Engineer: The target is a DUF3310 domain-containing protein, possibly just one domain of it: MSVLDVQHGGDHYKGEALQPWEIINANKLDFYEGNALKYLLRHKSKNGAEDIDKAIHYLEAIKEFRYGK

The starting design is an antibody Fv: VH: QVQLQESGPGLVKPSETLSLTCTVSGGSMSFRYELWGWIRQPPGKGLEWIGSIFGPRIPYYNPSLKSRVTISVDTSKNQFSLKMNSMTAADTAVYYCARIAVYSSGGGGYRNPVNFGYWGQGTLVTVSS VL: QSALTQPPSVSGAPGQRVAISCTGSSANVAAGNHVHWYQQLPRTAPKLLIYGNDKRRSGVPDRFSGSQSGTSASLVITGLQPEDEADYFCQSLSINLESLVFGTGTKVTVL

Co-folded model of the target and the binder:
């Protein structure tokens, strides 16, 4: 065990991962922003590249609706 | 102005699959970034959201119906569809298709504007015993 | 069922004020979720009346107003008119952004 692990105190700090809805609520994300984030946060544990494609689709919608792109 | 029209059978036998189509007209419609939905209303009762689809790609289903519902889009025909398996008498209802109205807030304070701004006229589906 | 609770009916004489409550949980009505309201005249499709808690759709009379506080929302009709006799539904989006939830519905009767 490295001295750096002990000195940083990482072993005694415990926090739970933030759920998507906590981030969405705290940052007041809308439907499109919130869904993009949701798919980004879950792709490794769920549908992989398909979830990345879904996130991109929502981000593209934001560009169109908010910025005319 | 967007117009929606449901089409499909008015009578379905128990255990069979309901298939409804919503035809969208009125202006240039892109299904890529629009949210489209199906809602039903049993006679004399309230509204129940069945499901929605974002573009041709991302469906959302009412958890109580999810196991037997599929929503899909055919952009070449300006249509989206509902299939519901294993129909029973409890599924007798008026079925509405709808488009989500997207209302820009312009700023960062507006959240979750997902509502049904455009509705079809509805079609009664009766499940006969 | 995660539905929004509304009173089954309210009534008032012409010119009076009626209020319709829409009560949910923090998963549906609180935490910045918006509540929308629909009017359904007999034998017709619902029409969007109020969106984003308190904004009237174009063409909706100013006697209709909406508000939201905590896990509850309210639709108020002042100066009640005979043509306001209809069913009224609230609707929100679940906090996980995956489910749309309607209220149980309120019949408004004009006496």
């Amino acid at each position: 065990m490295s001295v750096l692990d002990v000195q940083h105190g990482g072993d005694h700090y415990k926090g739970e991962a933030l759920q998507p809805w906590e981030i969405i609520n705290a940052n007041k994300l809308d439907f499109y922003e919130g869904n993009a984030l949701k798919y980004l946060l879950r792709h490794k544990s769920k549908n992989g590249a398909e979830d990345i494609d879904k996130a991109i689709h929502y981000l593209e919608a934001i560009k169109e609706f908010r910025y005319g792109k | 102005q967007v117009q929606l029209q449901e089409s499909g059978p008015g009578l379905v036998k128990p255990s069979e699959t309901l298939s409804l189509t919503c035809t969208v007209s009125g202006g240039s419609m892109s299904f890529r970034y629009e949210l489209w939905g199906w809602i039903r209303q049993p006679p004399g009762k309230g509204l129940e959201w069945i499901g929605s689809i974002f573009g041709p790609r991302i469906p959302y289903y009412n958890p109580s119906l999810k196991s037997r519902v599929t929503i899909s889009v055919d952009t070449s025909k300006n249509q989206f569809s509902l299939k519901m398996n294993s129909m029973t008498a409890a599924d007798t209802a008026v079925y509405y298709c709808a488009r989500i109205a997207v209302y820009s807030s312009g700023g960062g304070g507006y959240r979750n504007p997902v509502n049904f701004g455009y509705w079809g006229q509805g079609t009664l589906v009766t499940v006969s015993s | 069922q995660s539905a929004l609770t509304q009173p089954p009916s309210v009534s008032g004489a012409p010119g009076q004020r009626v209020a319709i409550s829409c009560t949910g949980s923090s998963a549906n009505v609180a935490a910045g979720n918006h509540v929308h309201w629909y009017q359904q005249l007999p034998r017709t499709a619902p029409k969007l009346l109020i969106y984003g808690n308190d904004k009237r759709r174009s063409g909706v009379p100013d006697r209709f107003s909406g508000s939201q506080s905590g896990t509850s929302a309210s639709l108020v009709i002042t100066g009640l008119q005979p043509e306001d006799e209809a069913d009224y539904f609230c609707q929100s989006l679940s906090i996980n952004l995956e489910s749309l939830v309607f209220g149980t519905g309120t019949k408004v009767t004009v006496l």

How does it sit?

Analyst: Every structure here is a prediction, and every binding outcome is inferred from those structures without measurement. Numbering runs sequentially along each chain, with no antibody scheme.

The site is mostly helical. VH Tyr33 lies across the target's His57, Glu60, Ala61, Glu64 and Phe65, and VH Phe54 meets its Tyr32, His57 and Tyr58. VH Leu35 and Val114 join VL Leu93 and Leu97 around target Phe31. Salt bridges link VH Arg32 to target Glu60, VH Arg57 to Asp53, and VL Glu98 to Lys38.

Engineer: What does VH Tyr33Gln with VL Leu97Tyr do?

Analyst: Predicted binding is about the same, so the starting design remains the reference, the best so far. In CDR-H1, glutamine gives up the tyrosine's broad packing and makes a backbone hydrogen bond with target Tyr32. In CDR-L3, the new tyrosine keeps target Phe31 and Gly34, trades Asn35 for Ile24, and hydrogen-bonds to the Leu29 backbone. A gain at one site may offset a loss at the other.

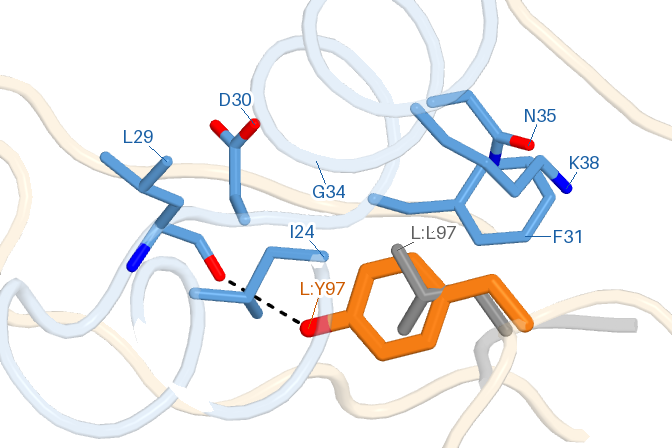
VL Leu97Tyr near target Ile24, Leu29, Phe31 and Gly34, with the old side chain gray, the new one orange and target residues blue. Here and below, any dashes link polar atoms that lie close in one sampled model; a bond that most other predictions lack is treated as absent in the text.

Engineer: And VH Val114Ile with VL Gly32Glu?

Analyst: Predicted affinity is essentially unchanged. Isoleucine in CDR-H3 rests against target Phe31 as valine does, while the CDR-L1 glutamate only grazes Asn25 and Lys28, forming no salt bridge. Neither is kept.

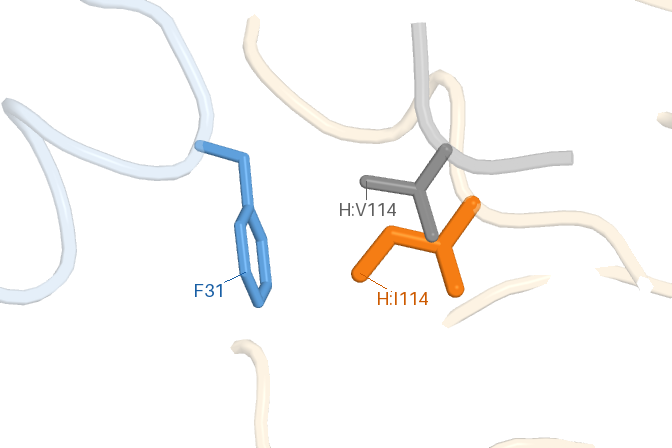
VH Val114Ile beside target Phe31.

Engineer: What about VH Tyr33Asp/Tyr60Phe?

Analyst: It is predicted to bind worse. No reliable pose emerges, so I can only reason from the reference. Aspartate would put a negative charge near target Glu60 and Glu64, and phenylalanine in CDR-H2 lacks the hydroxyl that bonds to target Asn35 and Tyr58. Either could contribute.

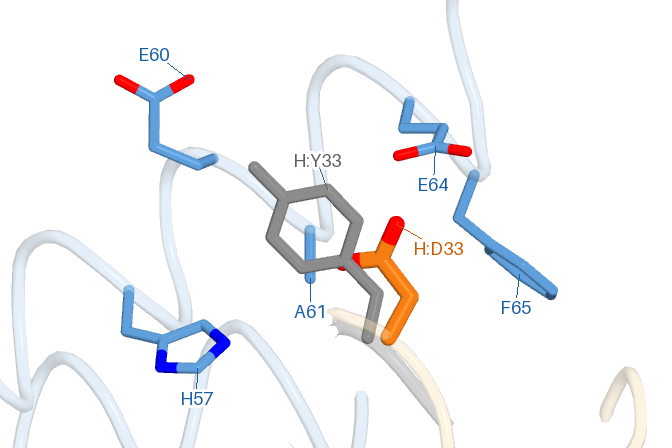
VH Tyr33Asp with target His57, Glu60, Ala61, Glu64 and Phe65.

Engineer: How does VH Tyr60Ile with VL Glu98Asp fare?

Analyst: Predicted binding holds level, and the reference stays. Isoleucine loses both hydrogen bonds and only brushes target Tyr58, while the shorter aspartate preserves the salt bridge to Lys38. Those hydrogen bonds appear dispensable, at least in this pairing.

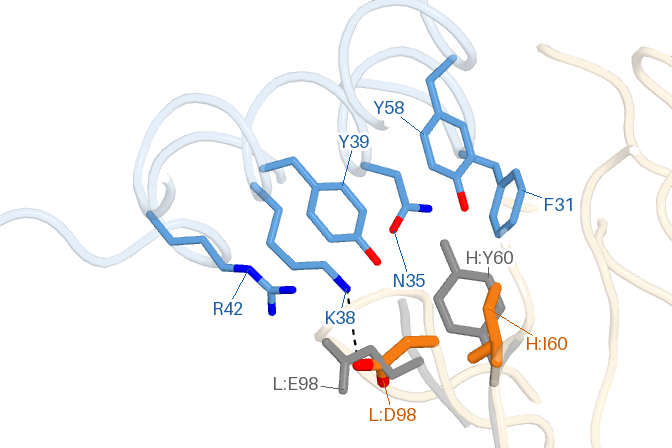
VH Tyr60Ile and VL Glu98Asp with target Asn35, Lys38 and Tyr58.

Engineer: And VH Tyr33Arg/Val114Tyr?

Analyst: Predicted binding is far weaker, and the variant has no dependable pose. Arginine might seem suited to the target's glutamates, but it replaces a ring that also covers Ala61 and Phe65. Tyrosine at 114 may also crowd target Phe31. Both explanations are conjecture.

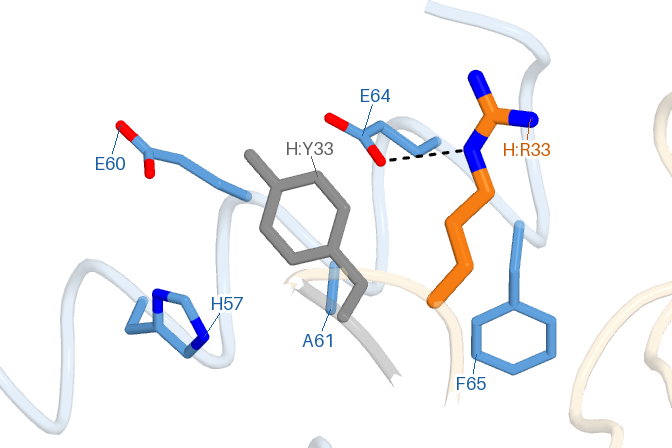
VH Tyr33Arg with target His57, Glu60, Ala61, Glu64 and Phe65.

Engineer: What happens with VH Pro113Ala?

Analyst: It is predicted to stabilize the complex and becomes the reference. Neither residue at this CDR-H3 position makes lasting contact with the target. VH Arg32 even loses its Glu60 salt bridge and His57 packing, and VH Arg111 its hydrogen bond to Asn25. The contacts don't explain the gain, though removing proline's backbone constraint may let the loop settle differently.

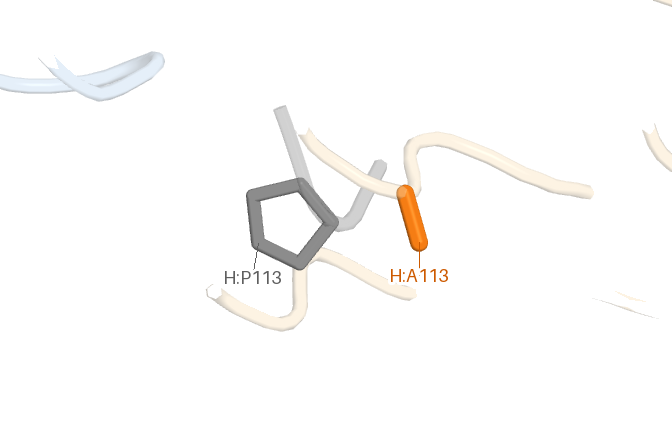
VH Pro113Ala, with no target residue close enough to draw.

Engineer: On that background, what about VH Phe54Ala/Ser104Gly?

Analyst: Predicted affinity stays about level, so neither carries forward. Alanine in CDR-H2 retains target Tyr58 but loses Tyr32 and His57, and glycine removes a marginal contact with Asp30. Meanwhile VH Tyr33 gains a hydrogen bond to Glu60 and VH Arg111 packs against Lys28 and Leu29, which may compensate.

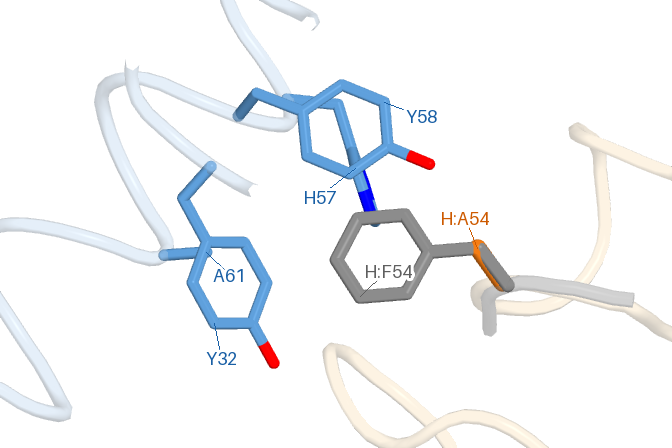
VH Phe54Ala with target Tyr32, His57 and Tyr58.

Engineer: And VH Tyr60Gly with VL Leu97Lys?

Analyst: The pair is predicted to diminish binding sharply. In the reference, VH Tyr60 hydrogen-bonds to target Tyr39 and Tyr58, and VL Leu97 lies against Phe31, Gly34 and Asn35. Neither replacement keeps a stable contact. Glycine removes the side chain altogether, and lysine brings charge to a largely nonpolar spot near target Lys38, so both are plausible causes.

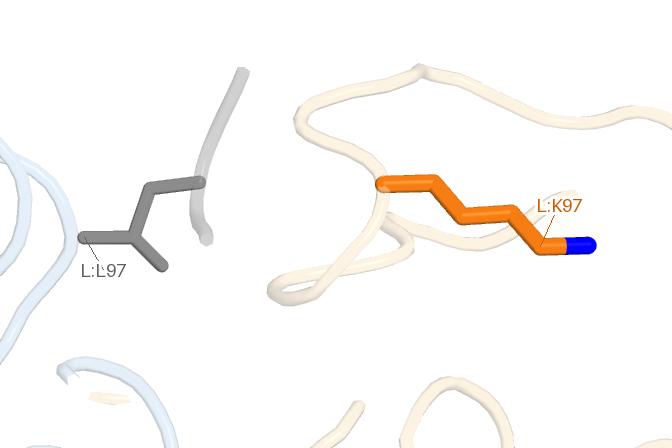
VL Leu97Lys, with the old binder laid onto the new pose and no target residue close enough to draw.

Engineer: What does VL Gly32Tyr/Leu100Phe do?

Analyst: It is predicted to bind better, and both substitutions enter the reference. Where glycine offers no lasting contact, tyrosine reaches from CDR-L1 to pack against target Asn25. Position 100 in CDR-L3 stays off the target either way. The added surface is a reasonable explanation, but the phenylalanine could help indirectly.

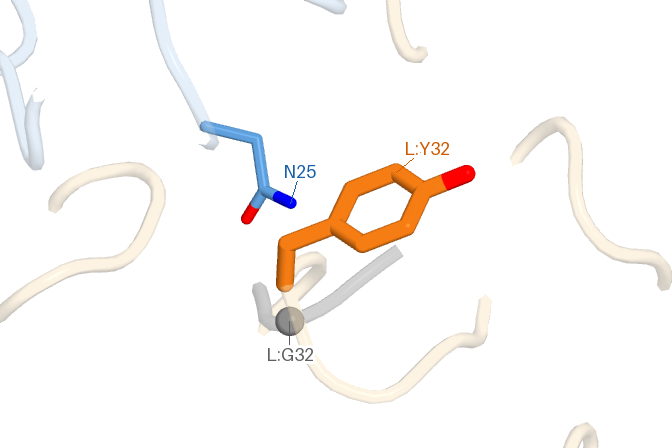
VL Gly32Tyr beside target Asn25.

Engineer: How about VH Arg32Lys/Tyr33Val?

Analyst: Predicted affinity is lower. Lysine preserves the backbone hydrogen bond with target His57. Valine still meets Ala61, Glu64 and Phe65 but no longer reaches His57 or Glu60, and VH Arg57 loses its salt bridge to Asp53. The smaller footprint at 33 is the likelier cause, although it isn't isolated.

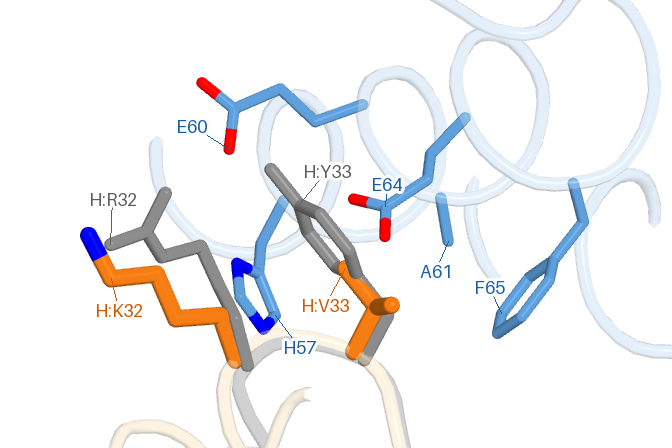
VH Arg32Lys/Tyr33Val with target His57, Glu60, Ala61, Glu64 and Phe65.

Engineer: And VH Arg32Leu/Tyr110Val?

Analyst: There is no appreciable change in predicted binding, and neither is adopted. Leucine also keeps the backbone bond with target His57, which suggests that position 32 needs no charge. Position 110 in CDR-H3 only skims target Lys28 before and after, so it has little to lose.

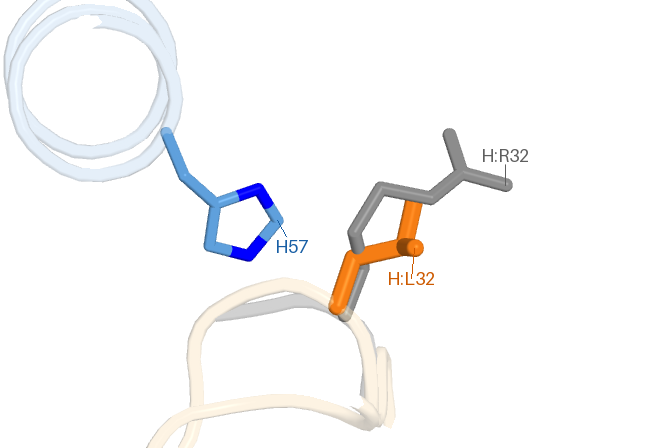
VH Arg32Leu beside target His57.

Engineer: What about VL Tyr32Phe alone?

Analyst: It is predicted to bind about equally well, so tyrosine stays. Phenylalanine keeps target Asn25 and adds Trp21, while elsewhere hydrogen bonds form and a salt bridge goes. The hydroxyl appears unnecessary here.

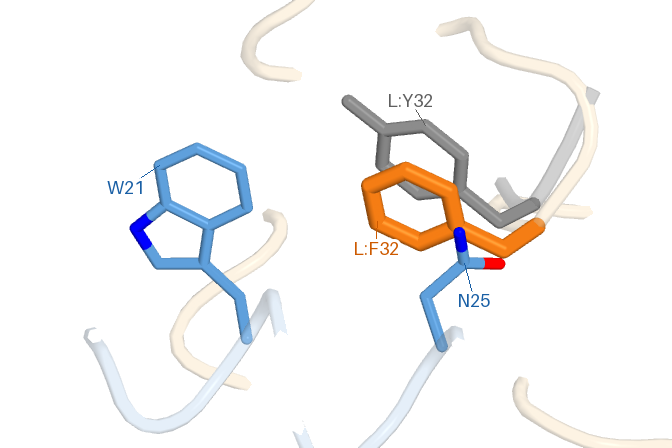
VL Tyr32Phe with target Trp21 and Asn25.

Engineer: And VH Val102Gly?

Analyst: That is predicted to destabilize the complex. Valine in CDR-H3 sits against target Phe31 and Tyr32, whereas glycine scarcely reaches Tyr32. Neighboring VH Tyr103 picks up Asp30, Tyr32 and Phe65, evidently without making up the difference. As a lone substitution, it makes a good case for nonpolar bulk here, though glycine may also loosen the loop.

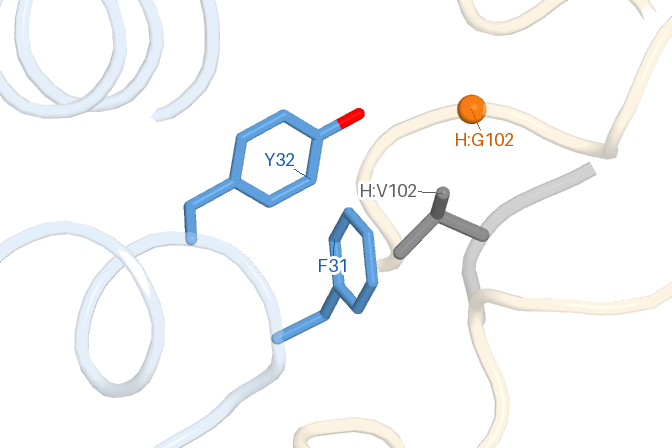
VH Val102Gly with target Phe31 and Tyr32.

Engineer: How does VH Tyr33Glu with VL Tyr32Arg fare?

Analyst: Predicted affinity is much lower. Glutamate retains only the packing with target Phe65 and sits close to Glu64, where like charges should repel. The VL arginine still lies against target Asn25. That points toward the glutamate, without excluding a cost from the arginine.

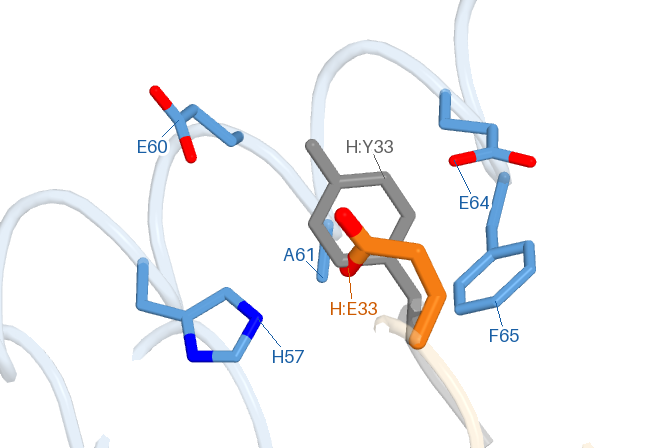
VH Tyr33Glu with target His57, Glu60, Ala61, Glu64 and Phe65.

Engineer: What about VH Arg57Trp/Gly106Tyr?

Analyst: This variant is predicted to boost binding and becomes the reference. Arginine in CDR-H2 pairs with target Asp53 and touches His57. Tryptophan gives up the salt bridge but packs across Asp53, Lys54 and His57. A broad ring may gain more there than an exposed ion pair competing with water. Position 106 makes no lasting contact, but VH Arg111 in the same loop regains its bond to target Asn25, so I can't credit tryptophan alone.

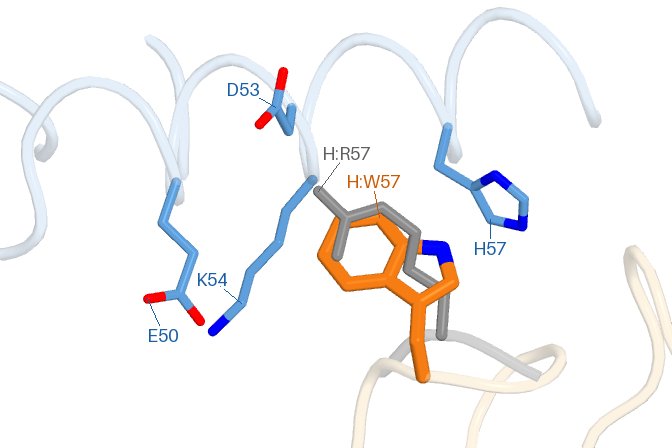
VH Arg57Trp with target Glu50, Asp53, Lys54 and His57.

Engineer: And VH Ile58Gln/Arg111Leu?

Analyst: Predicted binding is weaker. Glutamine in CDR-H2 gains a hydrogen bond to target Lys54 but loses His57. In the reference, Arg111 bonds to target Asn25, lies along Lys28 and Leu29, and pairs backbone to backbone with Phe31. Leucine merely grazes Leu29 and Asp30. Losing that long, polar anchor probably matters, though other VH contacts with target His57 and Asp53 also disappear.

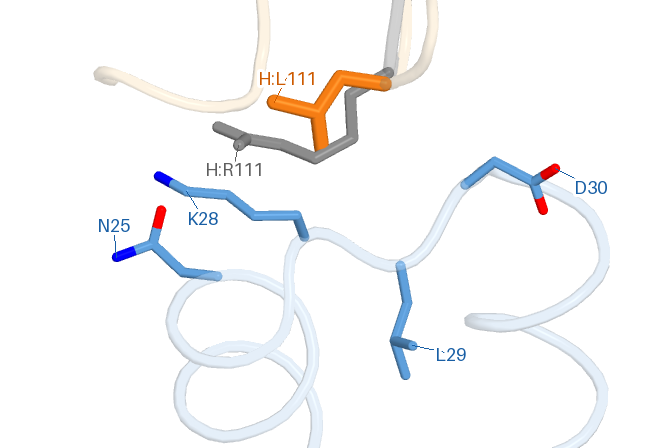
VH Arg111Leu with target Asn25, Lys28, Leu29 and Asp30.

Engineer: What does VH Phe54Leu/Tyr60Ser do?

Analyst: It is predicted to bind far worse. Leucine keeps only target Tyr58, and serine loses the hydrogen bonds to Tyr39 and Tyr58. Alanine at 54 and isoleucine at 60 are each tolerated in earlier pairings, so the trouble may be too small a residue at 60, or the loss of both rings together.

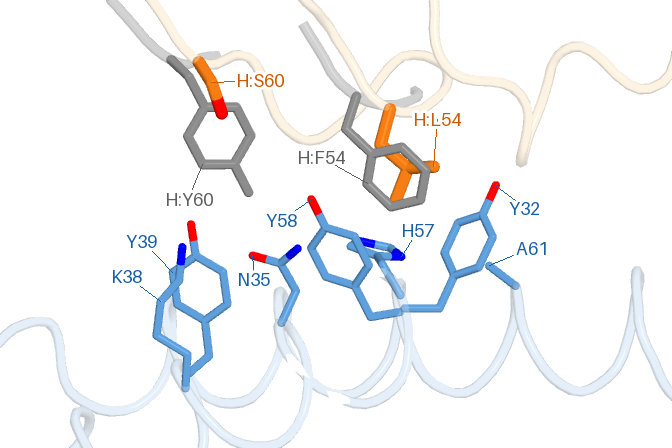
VH Phe54Leu/Tyr60Ser with target Tyr32, Tyr39, His57 and Tyr58.

Engineer: And VH Asn112Leu with VL Leu97Val?

Analyst: Predicted affinity falls, so the reference stands. Position 112 in CDR-H3 makes only glancing contacts around target Leu29 and Phe31 with either residue. The shorter valine leaves Phe31 and Gly34, touching Asn35 and Lys38 instead. Reduced cover of Phe31 is a plausible cause, though the two substitutions can't be separated.

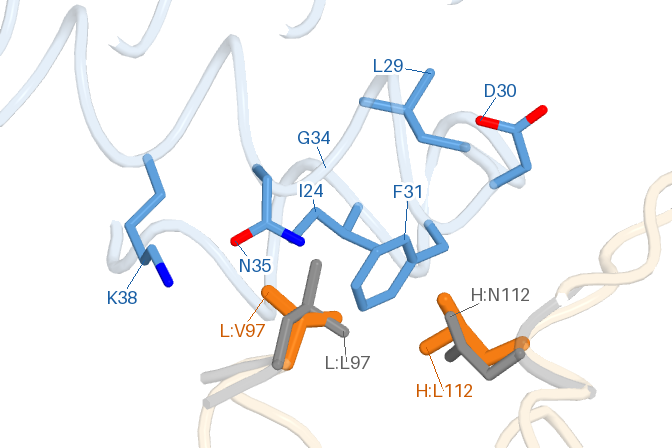
VL Leu97Val and VH Asn112Leu with target Leu29, Phe31, Gly34, Asn35 and Lys38.

Engineer: Which design comes out best overall?

Analyst: The one carrying VH Arg57Trp/Gly106Tyr/Pro113Ala and VL Gly32Tyr/Leu100Phe. It is predicted to bind far better than the start, with a confidently modelled interface: VH: QVQLQESGPGLVKPSETLSLTCTVSGGSMSFRYELWGWIRQPPGKGLEWIGSIFGPWIPYYNPSLKSRVTISVDTSKNQFSLKMNSMTAADTAVYYCARIAVYSSYGGGYRNAVNFGYWGQGTLVTVSS VL: QSALTQPPSVSGAPGQRVAISCTGSSANVAAYNHVHWYQQLPRTAPKLLIYGNDKRRSGVPDRFSGSQSGTSASLVITGLQPEDEADYFCQSLSINLESFVFGTGTKVTVL

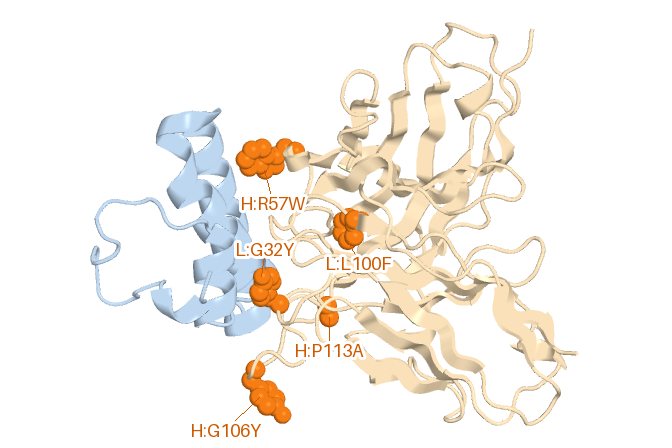
The whole final complex, with the target pale blue, the binder pale orange and side chains that differ from the start as orange spheres.

Engineer: What does this target want from a binder?

Analyst: The predictions favor nonpolar cover of target Phe31 and Tyr32, supplied by VH Leu35, Val102 and Val114 and VL Leu93 and Leu97. Along the helix from target Asp53 to Phe65, they favor broad rings, with tyrosine at VH 33 and tryptophan at VH 57. VH 60 seems to need bulk more than hydrogen bonding, and tyrosine or phenylalanine suits VL 32 beside target Asn25.

The favored polar partners are VH Arg111 near target Asn25 and an acid at VL 98, which in the final design bridges Lys38 and Arg42. Alanine is preferred over proline at VH 113 despite lying off the target.

The predictions argue against glycine at VH 102. Less certainly, since the evidence comes from paired substitutions, they disfavor either charge or a valine at VH 33, very small residues at VH 60, leucine at VH 111, and lysine or valine at VL 97.